# Design review: a minibinder against UPF0102 protein FHU32_001490

The starting design is a 63-residue minibinder that lays a four-stranded sheet against UPF0102 protein FHU32_001490 from Corynebacterium bovis.

Target sequence: MDTCEIGRFGEDIAAAYLEARGYEVVDRNVRACGGEVDLVATVGAGGAAGGPTGDGPRDVVFVEVKYRSSDAMGVGAEAVTATKLRTVSRVGGAWLAAHPEIRPRAVRIDVIDITGGEVTHYRDVTR

Starting binder sequence: QFIPKYVLPLPGGVLLLYVDLKRYPKISDVVKGLDSSGYEVLEIREFKVSKDEAIFQIRVRRQ

This is the structural model for those sequences.
């Protein structure tokens, strides 16, 4: 395999999924406070509900990408630990502080699981 | 003509295509379109999104 970005494969799949669904991926591989967030995306408040594009308030979505080539150990479920969610929240907070021009209506954490060739999007995993 | 909902070109001659399977239910249509455009398909992987949508990862080279 001669790609120079092999480690980003799952994130590229997740980004394509999000962009096709009306999200805008605005940052990747954010590192802060001893942690990491895989993708940062925005979406219009009505975008997921089928409203018009782009002009209204936006939600900010911090995305954890899980990539597993096989589902042998697998559970289509989430398995994102409370510790990981706290880490994503901490890094997400630092990201928002670094981008004060972004005034989100809401902030949430999503998981995109890519296991056994199947893409599953778990929205708002903190509730 | 095959028209995916979204195309993401990647390094190394790789394309990610987000496809509506109701309109384009066969990967062979994708391969024919790429061949007609001067690209030889070397490898294809499919990632299911739903019964109606998939992402194809396609490695190509210029003919």

Much of the sheet rests on a helical surface of the target. On the binder's first strand, Tyr6 lies against target Ala16, Glu19 and Ala20, and Leu10 meets target Asp12. The second strand contributes Leu16 and Tyr18. On the fourth, Ile55 touches target Tyr17, Gln57 touches target Phe9, and Glu53 pairs with target Arg21.

The binder's third strand runs alongside a target strand, with backbone hydrogen bonds from Lys48 to target Gly117 and Val119. To either side, binder Phe47 and Val49 reach both this edge and the helix.

All structures and binding effects described here are computed, not measured. Each variant is built on the best design so far, called the parent, and compared with it.

## The helix-facing sheet and positions outside the contact surface

The first variant combines Y18R and R59F. In the parent, binder Tyr18 rests against target Tyr17 and Ala20 and hydrogen-bonds to Arg21, while binder Arg59 has no consistent partner. The variant is predicted to bind less strongly, and the parent stays. The variant cannot be placed reliably on the target. An arginine near target Arg21 could be repelled, but the two mutations' effects cannot be separated.

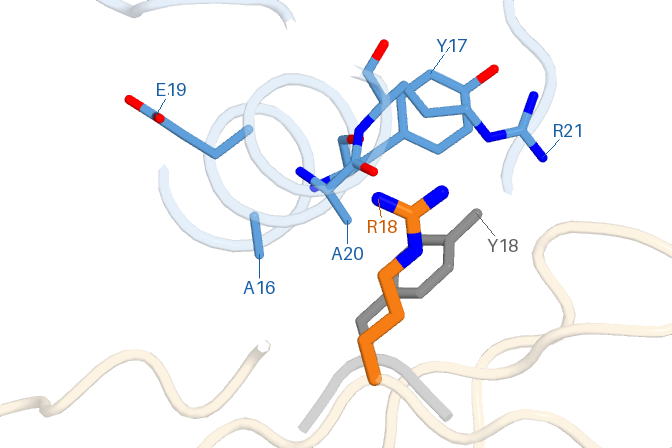
Y18R laid onto the parent's pose, with the old side chain in gray, the new one in orange, and target Ala16, Tyr17, Glu19, Ala20 and Arg21 in blue. The close-ups each come from a single predicted structure, whose polar contacts are dashed; the description keeps to bonds found in a majority of the models.

I58V shortens a fourth-strand residue that makes no lasting contact with the target. Introduced into the parent, it produces a large gain in predicted binding and is carried forward. Val58 makes no lasting contact either, so the contacts do not explain the gain. An effect on the binder's own packing is one possibility.

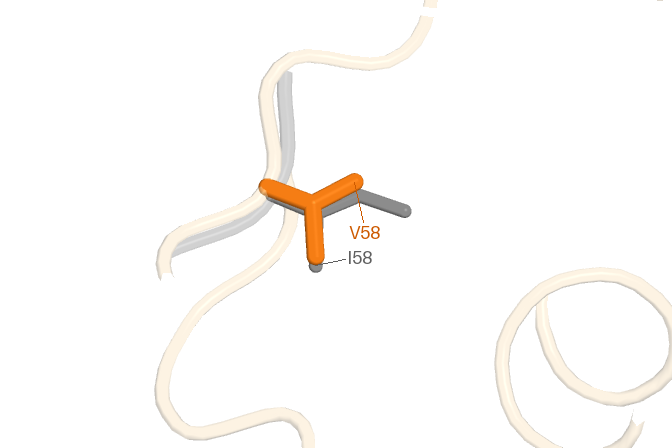
I58V, with no target residue near enough to be drawn.

S37E puts a negative charge on the binder's helix, where Ser37 does not regularly touch the target. The variant is predicted to perform on par with the parent and is not kept. Glu37 also finds no target partner, which likely explains why the change matters so little.

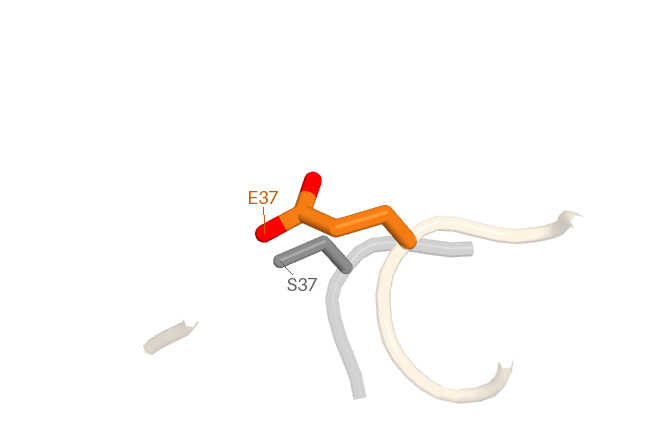
S37E, with no target residue within drawing range.

L16M changes a second-strand leucine that sits against target Asp12, Ile13 and Ala16. The variant's modelled affinity, set against the parent, comes out behind, so leucine stays. Met16 retains only the contact with target Ile13. The flexible, unbranched methionine seems to cover this patch less well than a branched side chain.

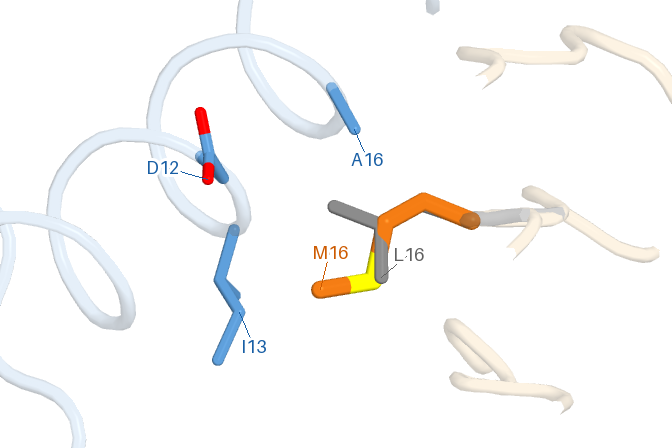
L16M beside target Asp12, Ile13 and Ala16.

Y18V puts a small hydrophobic residue in place of the binder tyrosine that contacts target Tyr17, Ala20 and Arg21. The thing to know about Y18V is that it greatly strengthens the predicted interaction, and it joins I58V in the parent. Val18 gives up the hydrogen bond and settles against target Ala16 and Ala20. Valine favors strands, and its compact shape may let the sheet fit more closely over the two alanines.

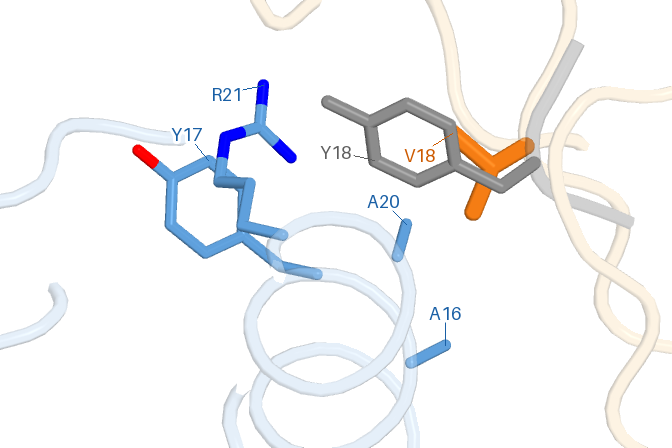
Y18V with target Ala16, Tyr17, Ala20 and Arg21.

## Around target Tyr17, Glu19 and Arg21

E53K reverses the charge of the fourth-strand glutamate that forms a salt bridge with target Arg21. The variant is expected to bind far less strongly and is dropped. Its bound arrangement is uncertain, but the likely cause is that an attractive pair has become two neighboring positive charges.

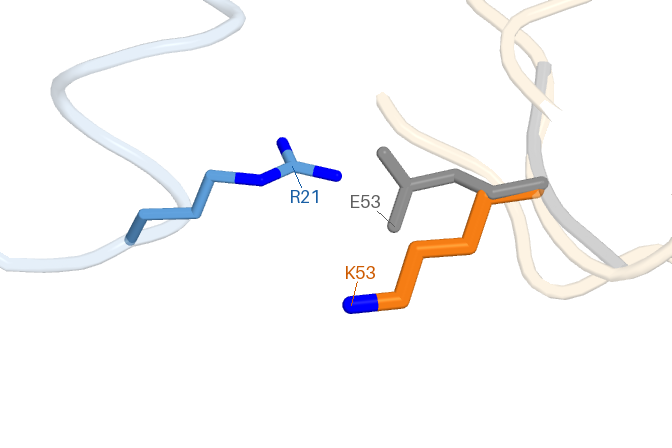
E53K superimposed on the parent's pose, next to target Arg21.

Y6R and I55K place positive charges on the first and fourth strands. Binder Tyr6 covers target Ala16, Glu19 and Ala20, with a hydrogen bond to Glu19 in this parent, and binder Ile55 leans on target Tyr17. Together the mutations produce a large loss in computed binding, and neither is kept. No dependable complex emerges. Burying charge on this largely nonpolar surface is probably costly, though either mutation could be responsible.

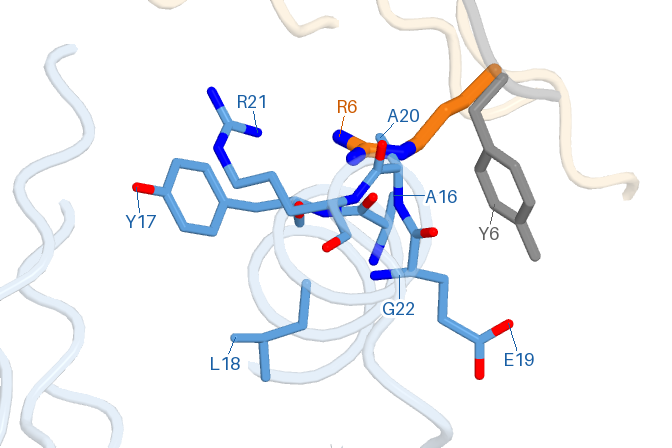
Y6R laid onto the parent's pose, along the target stretch from Ala16 to Gly22.

## The strand edge and the neighboring helix surface

E46K and F47L alter adjacent third-strand residues. Binder Glu46 only grazes target Gly117, whereas Phe47 nestles among target Ile13, Ile114 and Gly117. In the prediction, the variant performs far worse than the parent and is set aside. Its placement is too uncertain to read contacts from. Loss of the ring is a plausible cause, but this pair alone cannot distinguish it from the charge reversal.

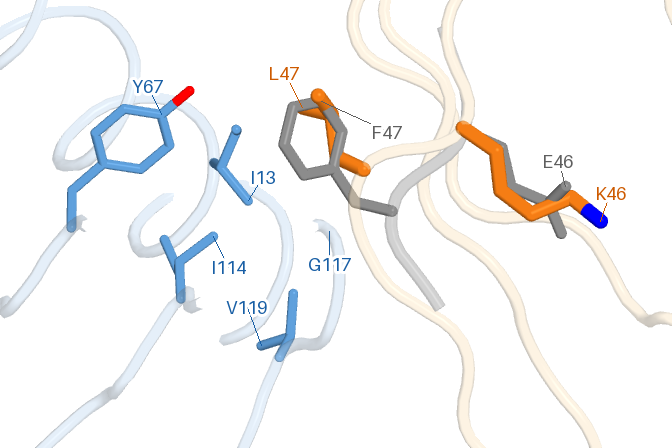
E46K and F47L overlaid on the parent's pose, with target Ile13, Tyr67, Ile114, Gly117 and Val119.

V49F enlarges the third-strand valine that touches target Tyr17 and Val119. The variant's predicted affinity comes out far behind the parent's, so valine stays. There is no trustworthy bound model. The space between the target's helix and strand may be too small for a ring, and crowding could disturb the backbone pairing next door.

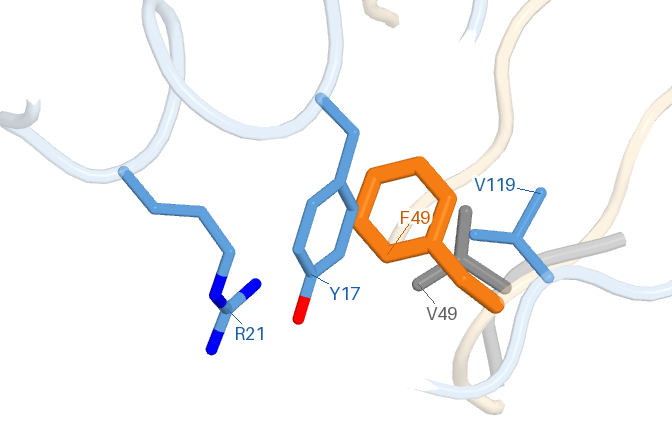
V49F near target Tyr17, Arg21 and Val119.

E46S swaps the binder glutamate that skims target Gly117 for a small neutral residue. This mutation weakens the modelled interaction and is not retained. Ser46 makes the same marginal contact, so direct contacts offer no explanation. Glutamate may help through its charge or by supporting the binder's strand.

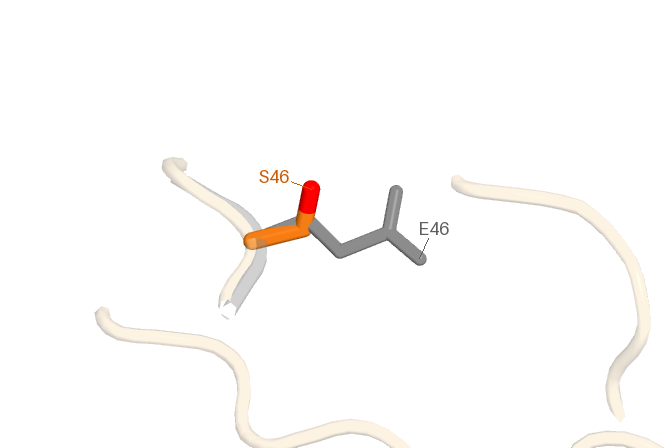
E46S, with no target residue close enough to appear.

L10I moves the branch point of a first-strand side chain that rests on target Asp12. The variant is predicted to bind about as strongly as the parent, which keeps leucine. Ile10 touches target Phe9 as well as Asp12, and binder Arg45 picks up target Ile6. Either hydrophobic isomer appears to serve, and the added contacts bring no evident benefit.

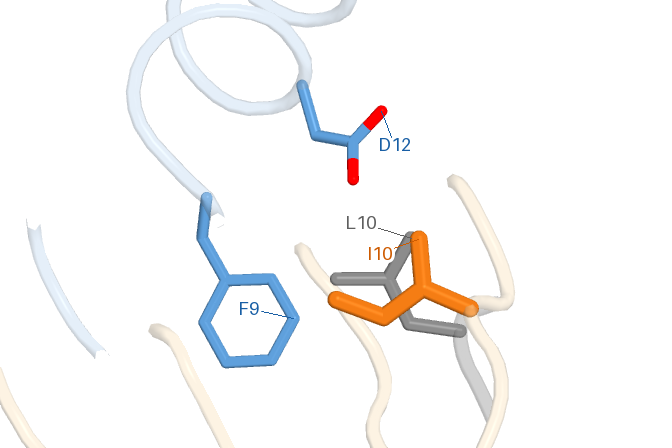
L10I beside target Phe9 and Asp12.

F47L now comes alone, removing the binder ring that contacts target Ile13, Ile114 and Gly117. Introduced into the parent, it produces a large loss in predicted binding and is rejected. Again the binder has no reliable placement. F47L is therefore damaging without E46K, probably because leucine cannot span the gap from helix to strand as phenylalanine does.

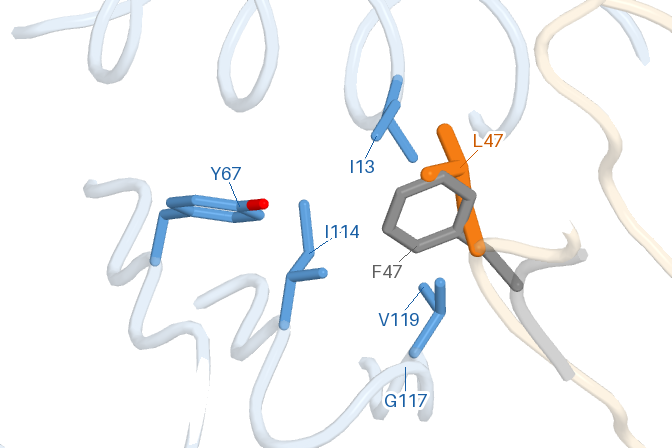
F47L placed on the parent's pose, among target Ile13, Tyr67, Ile114, Gly117 and Val119.

## The target's N-terminus and the length of the helix

L16V and Q57L change the second and fourth strands. Binder Leu16 contacts target Asp12, Ile13 and Ala16, while Gln57 only brushes target Phe9 in this parent. The variant is computed to perform better than the parent, and both mutations are carried forward.

Val16 keeps target Ile13 and Ala16, and Leu57 reaches target Met1, Ile6 and Phe9. Elsewhere, binder Val14 meets target Phe9, and binder Glu43 hydrogen-bonds to the backbone of target Met1, although it also approaches the like-charged target Glu5. A new hydrophobic cluster around Leu57 is a reasonable explanation, but neither mutation is tested alone.

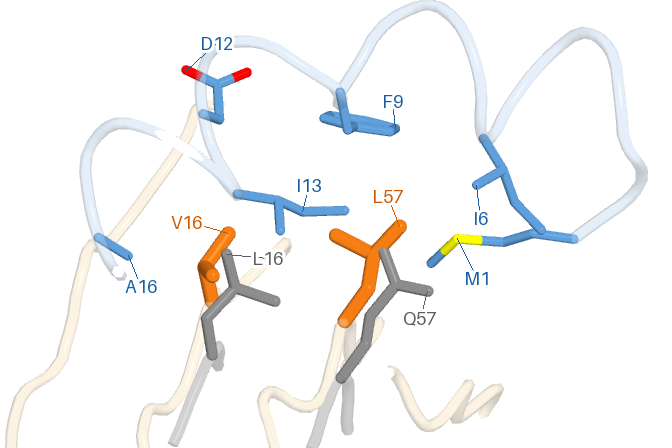
L16V and Q57L with target Met1, Ile6, Phe9, Asp12, Ile13 and Ala16.

R45K exchanges one positive residue for another on the third strand, where Arg45 lies against target Ile6. The mutation leaves the predicted interaction essentially alone, and arginine stays. Lys45 touches the same isoleucine, suggesting that the hydrocarbon stem common to both side chains is enough.

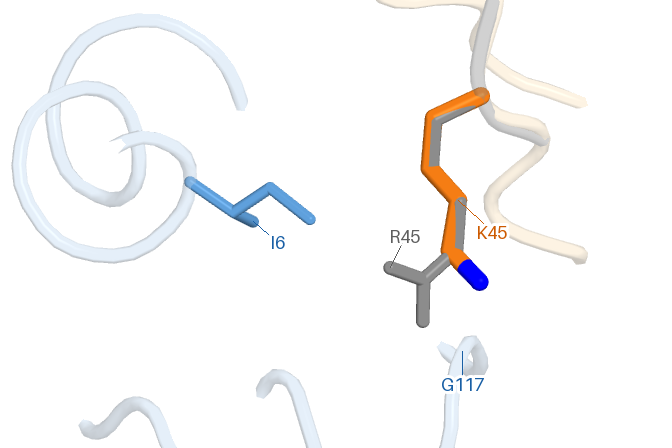
R45K near target Ile6 and Gly117.

L8K and V16I come together on the first two strands. Binder Leu8 touches target Asp12 and Ala16, and Val16 touches target Ile13 and Ala16. The variant is expected to bind about as strongly as the parent and is not adopted.

Lys8 keeps target Ala16 and forms a salt bridge with Glu19, to which binder Tyr6 also gains a hydrogen bond. Ile16 adds target Asp12, which binder position 8 no longer touches. The polar contacts may only repay the cost of displacing water, or the two mutations may offset each other.

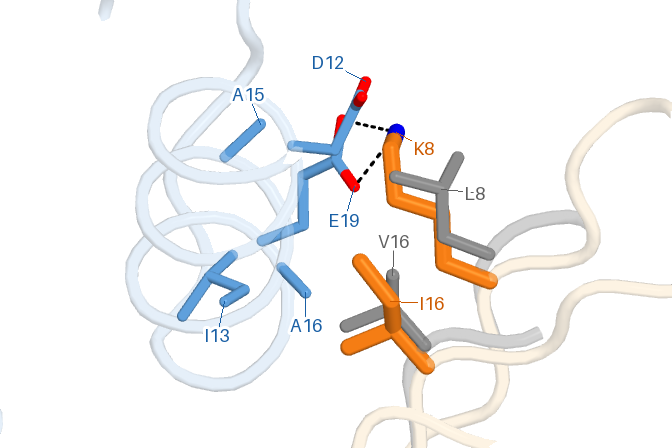
L8K and V16I with target Asp12, Ile13, Ala15, Ala16 and Glu19.

L10E and E43A add one acidic side chain and remove another. Binder Leu10 sits on target Phe9 and Asp12, while Glu43 touches target Met1, hydrogen-bonds to its backbone and lies near target Glu5. The variant's computed affinity comes out far behind, and the parent stands.

Glu10 makes no sustained contact, and Ala43 touches target Met1 without the hydrogen bond. The sheet's other contacts shift too: Tyr6 trades target Ala20 for Ala15, Val16 trades target Ile13 for Asp12, and Leu8 loses target Ala16. Repulsion between binder Glu10 and target Asp12 could drive this rearrangement, though E43A may contribute.

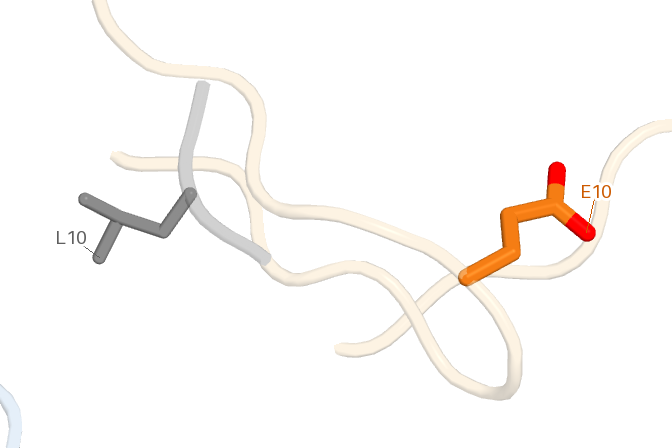
L10E with the parent laid onto the variant's pose and no target residue near enough to be drawn.

E43Y puts an aromatic ring in place of that same third-strand glutamate, bonded to target Met1 and close to Glu5. The mutation produces no net change in predicted binding and is not kept. Tyr43 lies against target Met1 and Ile6, so extra packing and relief from repulsion may balance the lost hydrogen bond. That bond appears replaceable, which points tentatively to L10E in the previous variant.

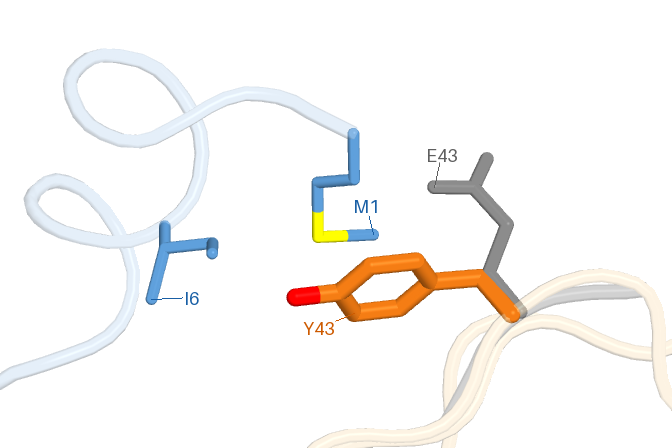
E43Y beside target Met1 and Ile6.

## The interface as a whole

The best design carries L16V, Y18V, Q57L and I58V. It is predicted to bind far better than the starting design, and its interface is modelled with confidence.

Final binder sequence: QFIPKYVLPLPGGVLVLVVDLKRYPKISDVVKGLDSSGYEVLEIREFKVSKDEAIFLVRVRRQ

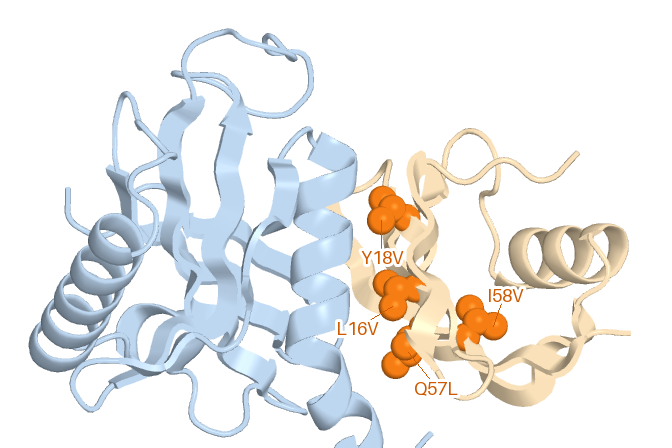
The final complex, with the target in pale blue, the binder in pale orange and the side chains that differ from the start as orange spheres.

The predictions favor a largely hydrophobic sheet over the target helix, with the backbone at binder position 48 paired to target Gly117 and Val119. Beside that pairing, size matters in both directions: binder position 47 favors phenylalanine over the smaller leucine, and position 49 favors valine over the larger phenylalanine. Binder position 53 is best kept acidic, opposite target Arg21.

Over target Ile13, Ala16, Tyr17 and Ala20, the models favor branched nonpolar residues at binder positions 16, 18 and 55, flanked by Tyr6. Toward target Met1, Ile6 and Phe9, they favor leucine or isoleucine at binder position 10, along with Leu57, whose support comes only in combination with Val16. Binder Val58 and Glu46 are worth keeping even though contacts do not explain their value, while positions 8, 43 and 45 show some latitude.

The predictions argue against lysine at binder position 53 and methionine at 16. With less certainty, because these mutations come in pairs, they also argue against positive charge at binder positions 6, 18 and 55, and against an acid at position 10, next to target Asp12.